The target is a polymerase nucleotidyl transferase domain-containing protein from bacteria.

Target sequence: MVELKEIESLSKRIVKEFNPERIILFGSYAYGEPGPDSDVDLLVILRFEGRNFWKSLEILNRVNPSFPLELLARRPEDTSRRYSEGDPLIREALDRGKVLYERNG

Starting nanobody, numbered sequentially along the chain: QVQLVESGGGLVQAGGSLRLSCAASGFTSSIDVMNWFRRAPGKEREFVAAIEVSIDDTFYTDSVQGRFTISRDHAKNTVSLQMNSLRPEDTAVYYCAAASRLRRYWHFYWGQGTRVTVSA

Predicted complex (target, then binder):
């Protein structure tokens, strides 16, 4: 079972290393009942070039979490588009997630 | 049983070349990404290069871009790292790592490492 302070500490490392626009905690740790084997789910919204796949892995590899983590890197414009298109994961993250970090907010 | 077997490390003079190899076996699911990491004495492990197995797309850390080439043998789940124009700062233990997606979670598996020493 991962404590919120560990998740927040990881979020701060991501901010320092990657300067994201927003980090959102979603899934069971945000609005469910996490168990011992539950993954932490983070949506990291930032500007970058190239594939989401490589950016997500780059961030994961750099922060090297000590707990199970699903990390999704997405561009702000792609996030907005997917939200308007009804993407279930993006909609749930943005509608029900906990904002851990927001630039200028 | 998951196994990553690295080879090809050694001592080389600056400006030289070396080819590392890594064989992966024992996986019950597909390997999605093969990686190389390195750890220099007294430093944290750092990412070097990766290849996405299904389409052979590659990704490199900036300091090796243009000097190192990751490639793989599609038939055998092996990955190689061709290291050209080596510099003393490339001295490190190089680790092969395989990443496999199980459900929603990335699982990383690590080799034992192979030492590369680049002398002036």
């Amino acid at each position: 079972m991962v404590e919120l302070k560990e998740i927040e500490s990881l979020s701060k490392r991501i901010v320092k290393e990657f300067n994201p626009e927003r980090i959102i905690l979603f899934g069971s740790y945000a609005y469910g009942e996490p168990g011992p084997d539950s993954d932490v789910d983070l949506l990291v919204i930032l500007r970058f070039e190239g594939r989401n796949f490589w950016k997500s892995l780059e961030i994961l590899n750099r922060v090297n979490p000590s707990f199970p983590l699903e990390l999704l890197a997405r561009r702000p414009e792609d996030t907005s588009r997917r939200y308007s298109e009804g993407d279930p994961l993006i909609r749930e993250a943005l509608d029900r997630g906990k904002v851990l970090y927001e630039r200028n907010g | 049983q998951v196994q990553l077997v690295e080879s090809g490390g050694g001592l080389v003079q600056a400006g030289g070349s070396l080819r590392l190899s890594c064989a992966a076996s024992g996986f019950t699911s597909s390997i999605d990404v093969m990686n190389w990491f390195r750890r220099a004495p007294g430093k944290e492990r750092e990412f070097v290069a990766a290849i996405e197995v299904s389409i052979d797309d590659t990704f490199y850390t900036d300091s090796v871009q243009g000097r190192f080439t990751i490639s793989r043998d599609h038939a055998k789940n092996t990955v190689s790292l061709q290291m050209n124009s080596l510099r003393p700062e490339d001295t490190a233990v190089y680790y092969c790592a395989a990443a496999s997606r199980l459900r929603r979670y990335w699982h990383f598996y690590w080799g034992q490492g192979t030492r590369v020493t680049v002398s002036a």

All structures and outcomes here come from computational predictions of the complex, not from measurements.

## Variant 1: A99L

The starting nanobody serves as the first reference, and A99L enlarges a CDR3 alanine that has no consistent contact with the target. The variant underperforms in silico. No reliable binding pose emerges, so the cause is uncertain, though there may be little room at the base of the loop.

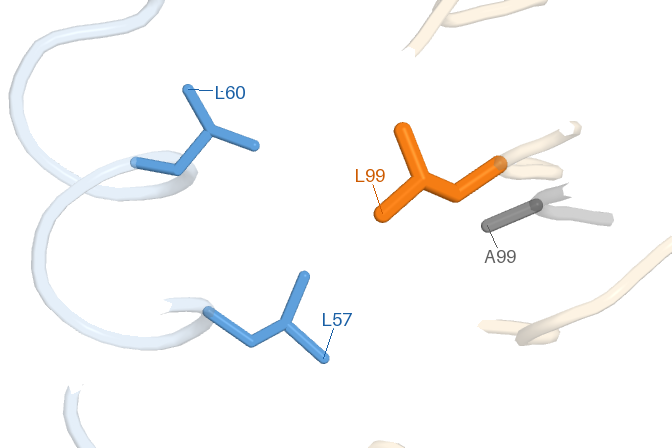
A99L beside target L57 and L60, with the old side chain in gray, the new one in orange and target residues in blue. The close-ups each come from a single predicted structure, whose polar contacts are dashed; some don't hold up in repeat predictions, and the text doesn't count them.

## Variant 2: R101S

R101S replaces a CDR3 arginine that forms a salt bridge with target E70. Predicted affinity decreases sharply, and the nanobody cannot be placed with confidence. Serine is short and neutral, so loss of the charge pair is a likely cause.

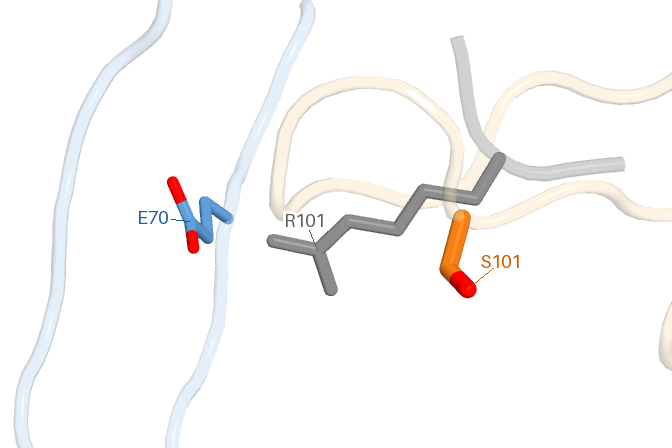
R101S with target E70.

## Variant 3: E52R

In CDR2, E52 forms a salt bridge with target R51 and rests against target F53 and W54. E52R reverses its charge, and the modelled interaction gets weaker. The new contacts are unresolved, but arginine plausibly turns attraction to R51 into repulsion in this setting.

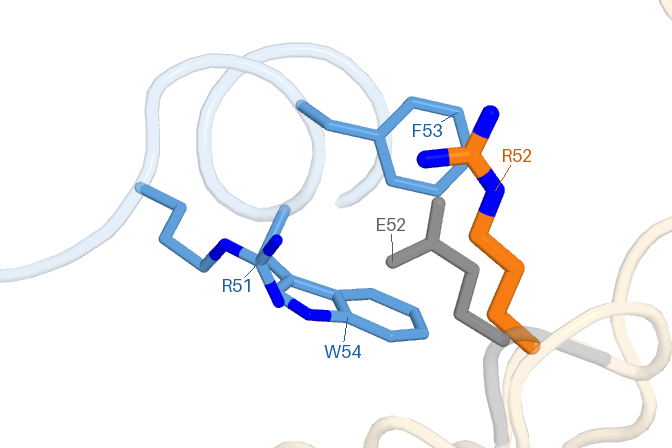
E52R beside target R51, F53 and W54.

## Variant 4: F108W

F108W enlarges the CDR3 aromatic ring that lies against N61 on the target helix. Predicted affinity decreases. The variant has no dependable pose, leaving a poor fit of the bulkier indole as a tentative explanation.

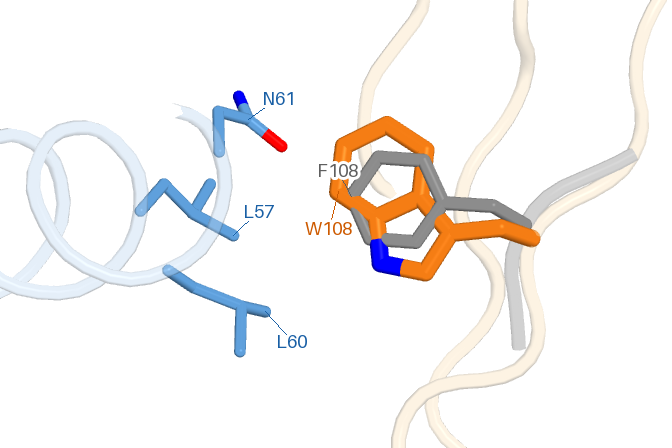
F108W overlaid on the reference pose, with target L57, L60 and N61.

## Variant 5: E52R+R104K

The charge reversal at binder E52, next to target R51, F53 and W54, is paired with lysine at CDR3 R104, whose arginine forms a salt bridge with target D41. The pair underperforms in silico, and its binding geometry is uncertain. E52R is unfavorable alone, and R104K evidently does not rescue it.

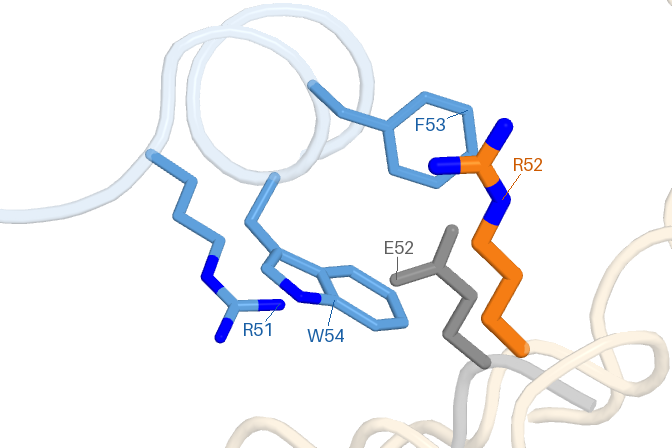
The E52R substitution with target R51, F53 and W54.

## Variant 6: E52S

E52S puts a small neutral residue where the binder's glutamate pairs with target R51 and contacts F53 and W54. The modelled interaction gets much weaker, with no well-defined pose. Serine probably gives up both the charge pair and the reach needed to cover the aromatic rings.

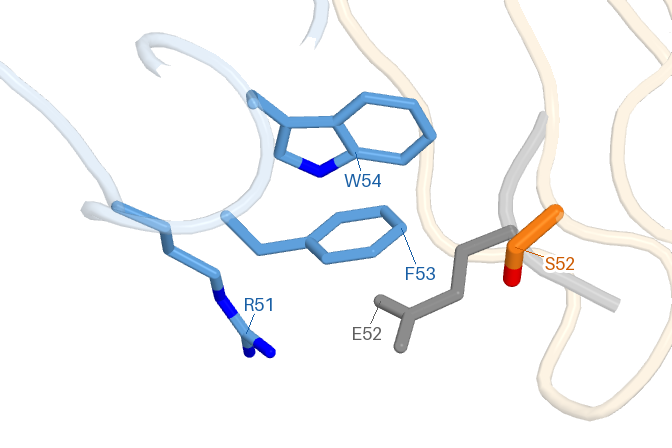
E52S near target R51, F53 and W54.

## Variant 7: D57V

D57V replaces a CDR2 aspartate that forms a salt bridge with target R51 and meets target W54 through packing and a hydrogen bond. Predicted affinity decreases steeply. Although the complex is not reliably modelled, valine's inability to make these polar interactions is a plausible reason. The starting nanobody remains the reference.

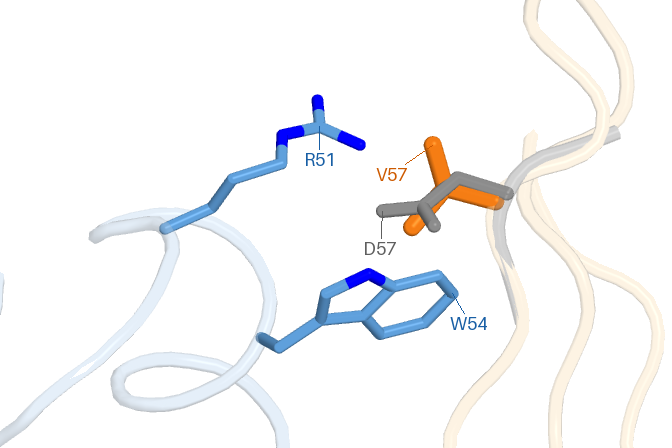
D57V superimposed on the reference pose, with target R51 and W54.

## Variant 8: D32V+E52R

D32V removes a CDR1 charge that has no stable target contact, while E52R replaces the CDR2 glutamate touching target R51, F53 and W54. The variant outperforms the reference in silico by a wide margin, and both substitutions are carried forward.

The nanobody shifts on the target. Its V32 only grazes F53, and its R52 lies against F53 and W54 without the former salt bridge. The backbone of binder T58 gains a hydrogen bond to target R51, while binder R101 adds a salt bridge to target D39 and a hydrogen bond to the L69 backbone. In exchange, binder F37 leaves target N61, and binder D57 loses its hold on W54.

Because E52R alone is unfavorable, the gain depends on D32V, but whether valine would suffice alone is untested. The benefit probably comes from the rearranged interface more than from valine's own contact.

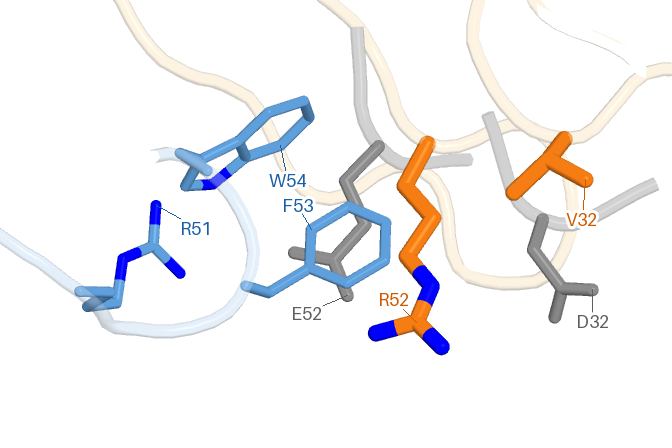
D32V+E52R with target R51, F53 and W54.

## Variant 9: R104K

R104K alters a CDR3 arginine that, in the new reference, hydrogen-bonds to the target D37 backbone and lies against target D39, forming a salt bridge. Predicted affinity increases, and this variant becomes the reference.

K104 loses the salt bridge but keeps the other contacts, adding packing against target P68 and a backbone-to-backbone hydrogen bond with target L69. The slimmer lysine may let CDR3 settle closer to the target strand. Its different showing in variant 5 suggests that the benefit depends on the surrounding sequence and pose.

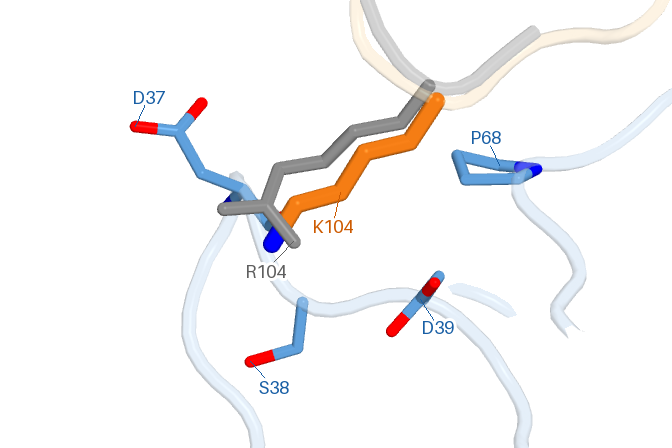
R104K among target D37, S38, D39 and P68.

## Variant 10: A99P

A99P introduces proline at a CDR3 position that now brushes target L57. The modelled interaction gets far weaker, and no trustworthy pose is found. Proline restricts the backbone and lacks an amide hydrogen, which may distort the base of the loop. Like leucine, it also takes more room than alanine.

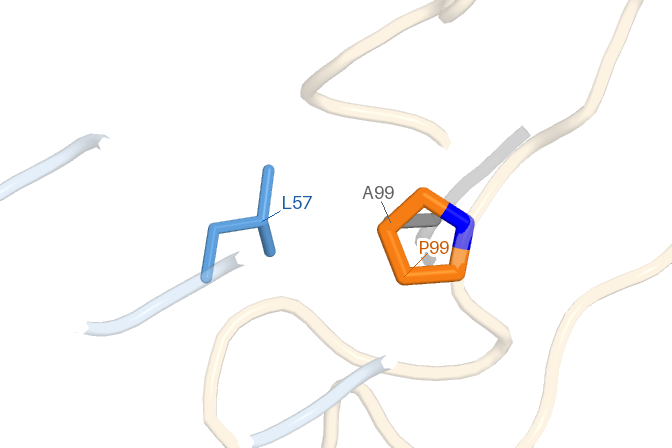
A99P overlaid on the reference pose, with target L57.

## Variant 11: W106F

W106F shrinks a CDR3 tryptophan that nestles against target L57, L60 and P65 and hydrogen-bonds to the target L69 backbone. A large decrease in predicted affinity follows, and the pose becomes uncertain. Phenylalanine covers less surface and lacks the indole NH donor, so aromatic character alone appears insufficient here.

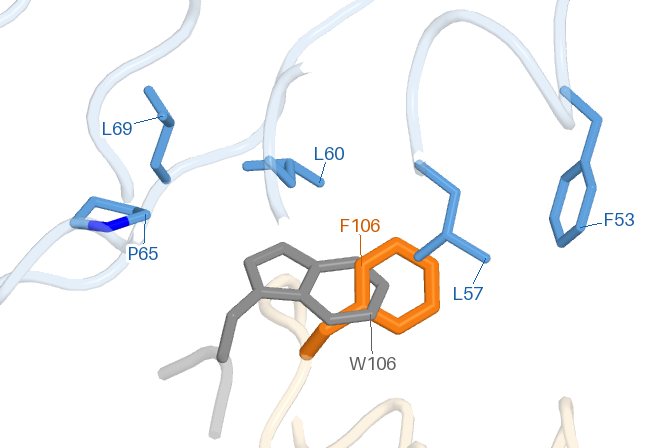
W106F with target F53, L57, L60, P65 and L69.

## Variant 12: D57V+K104R

D57V removes the CDR2 carboxylate paired with target R51. K104R restores arginine where the CDR3 lysine contacts target D37, D39, P68 and L69. Together they underperform heavily in silico.

V57 makes only glancing contact with target W54, and binder T58 loses its hydrogen bond to R51. R104 regains the D39 salt bridge but gives up P68 and L69. Both substitutions probably contribute, in line with variants 7 and 9.

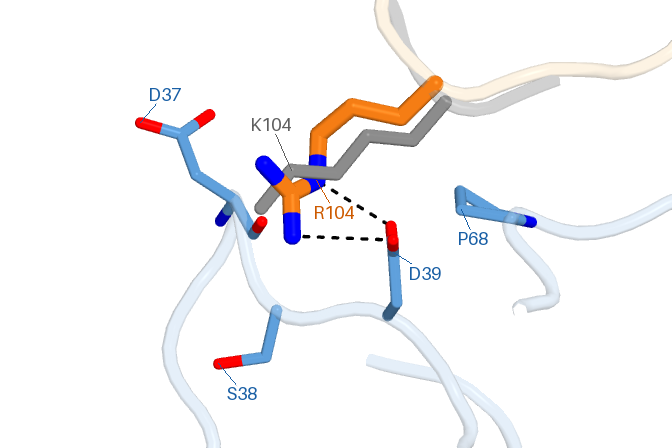
K104R beside target D37, S38, D39 and P68.

## Variant 13: R101K+F108W

Both substitutions fall in CDR3, where R101 engages target D39, E70 and the L69 backbone, and F108 rests on target L60, N61 and N64. The modelled interaction gets much weaker.

K101 retains only the E70 salt bridge, while W108 contacts L57 and N61. Binder V32 gains packing against target F53, but binder K104 loses its bond to L69 and W106 loses P65. Lysine probably cannot span the partners that arginine's broad guanidinium group reaches, although its share of the decline is not isolated.

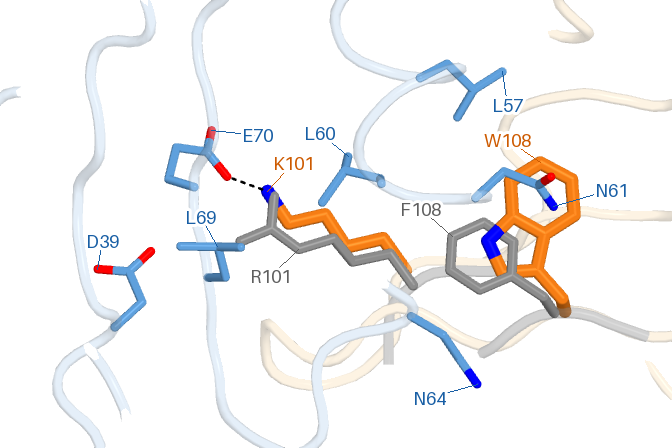
R101K+F108W with target D39, L57, L60, N61, N64, L69 and E70.

## Variant 14: F108W

F108W is now made alone in the current reference, replacing the ring that meets target L60, N61 and N64. Predicted affinity decreases greatly.

W108 keeps N61 but trades L60 and N64 for target L57, and binder W106 again loses target P65. Renewed contacts from binder F37 to N61 and binder D57 to W54 do not compensate. The larger ring appears to disturb the packing of its CDR3 neighbor as well as its own.

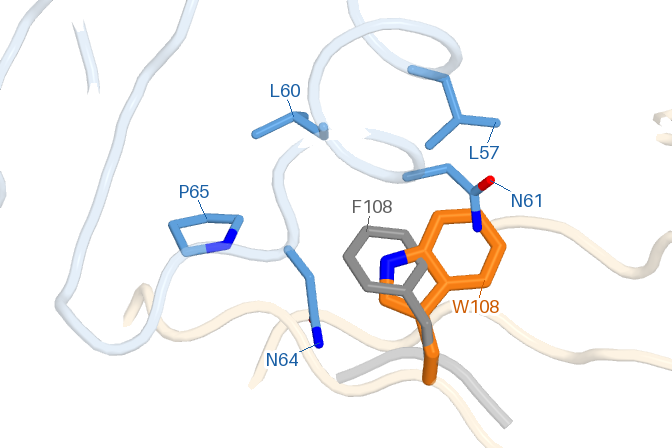
F108W among target L57, L60, N61, N64 and P65.

## Variant 15: A50D+R52T

These CDR2 substitutions replace A50, which sits against target W54, and R52, which covers target F53 and W54. The variant strongly underperforms in silico and yields no reliable pose. Burying a carboxylate against tryptophan could be costly, and threonine may be too short to cover the rings, but the effects cannot be separated.

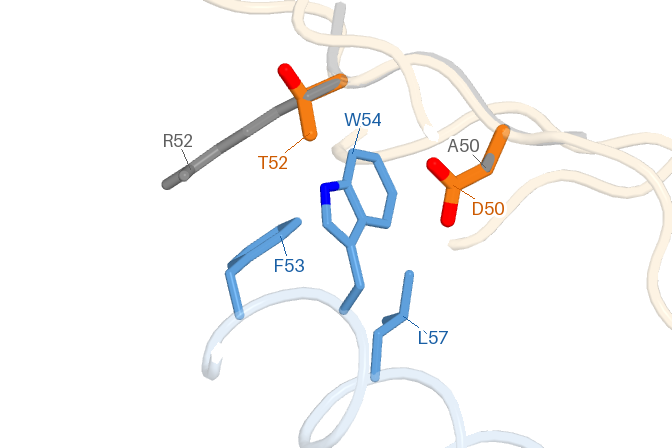
A50D+R52T superimposed on the reference pose, with target F53, W54 and L57.

## Variant 16: K104Y

K104Y places an aromatic ring where the CDR3 lysine meets target D37, D39, P68 and L69. The modelled interaction gets far weaker, and the new contacts cannot be assigned. A rigid, neutral ring probably suits this acidic target loop less well than a flexible, positive side chain.

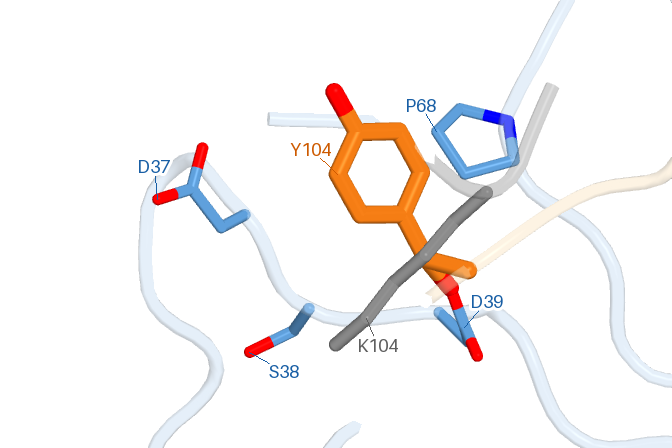
K104Y near target D37, S38, D39 and P68.

## Variant 17: R52W

R52W exchanges the CDR2 arginine lying across target F53 and W54 for tryptophan. Predicted affinity decreases.

W52 contacts the same rings, binder V32 gains packing against F53, and binder D57 hydrogen-bonds to W54. However, binder T58 loses its bond to target R51, and binder W106 loses target P65. The stiff indole may fit locally at the expense of contacts elsewhere.

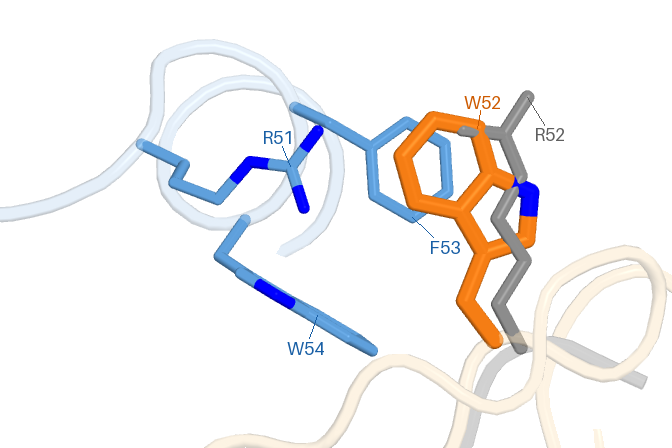
R52W with target R51, F53 and W54.

## Variant 18: Y105M+F108W

In CDR3, Y105M replaces a tyrosine lying along target S66, F67 and P68, while F108W enlarges the ring at target L60, N61 and N64. The combination underperforms substantially in silico.

M105 keeps the tyrosine's partners, and binder V32 gains packing against target F53. W108 again moves to L57 and N61, with binder W106 losing P65. F108W alone causes a large decline, so the effect of methionine remains unclear.

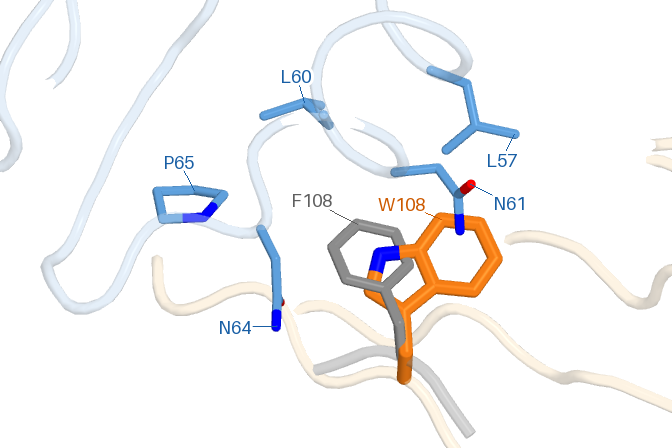
The F108W substitution beside target L57, L60, N61, N64 and P65.

## What the predictions favor

The best design is variant 9, which carries D32V+E52R+R104K. Its interface is confidently modelled, and it far outperforms the starting nanobody in silico.

Final sequence: QVQLVESGGGLVQAGGSLRLSCAASGFTSSIVVMNWFRRAPGKEREFVAAIRVSIDDTFYTDSVQGRFTISRDHAKNTVSLQMNSLRPEDTAVYYCAAASRLRKYWHFYWGQGTRVTVSA

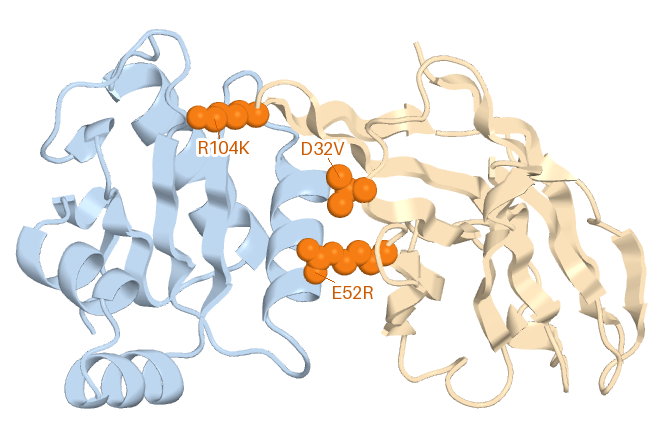
The final complex, with the target in pale blue, the binder in pale orange and side chains that differ from the start as orange spheres.

The predictions favor a binder that covers the target's hydrophobic helix face and pairs with the charges on either side. Binder V33, A50, R52 and F59 cover the patch around target F53 and W54. Position 52 does best with a long, flexible side chain, though arginine is favored only alongside V32. An acidic residue at binder position 57, supported by the T58 backbone, holds target R51.

In CDR3, the preferred residues are arginine at 101 for target D39 and E70, and lysine at 104 for the acidic loop and a backbone pairing with target L69. Binder Y105 lies along target S66 to P68, W106 combines broad hydrophobic packing with a hydrogen bond, and F108 supplies a ring sized for target L60, N61 and N64.

The modelled results argue against leucine or proline at binder position 99, short residues at 52, and removal of the charges at 57 or 101. They also disfavor tyrosine at 104, phenylalanine at 106, and tryptophan at 52 or 108, where added bulk comes with lost contacts elsewhere in the interface.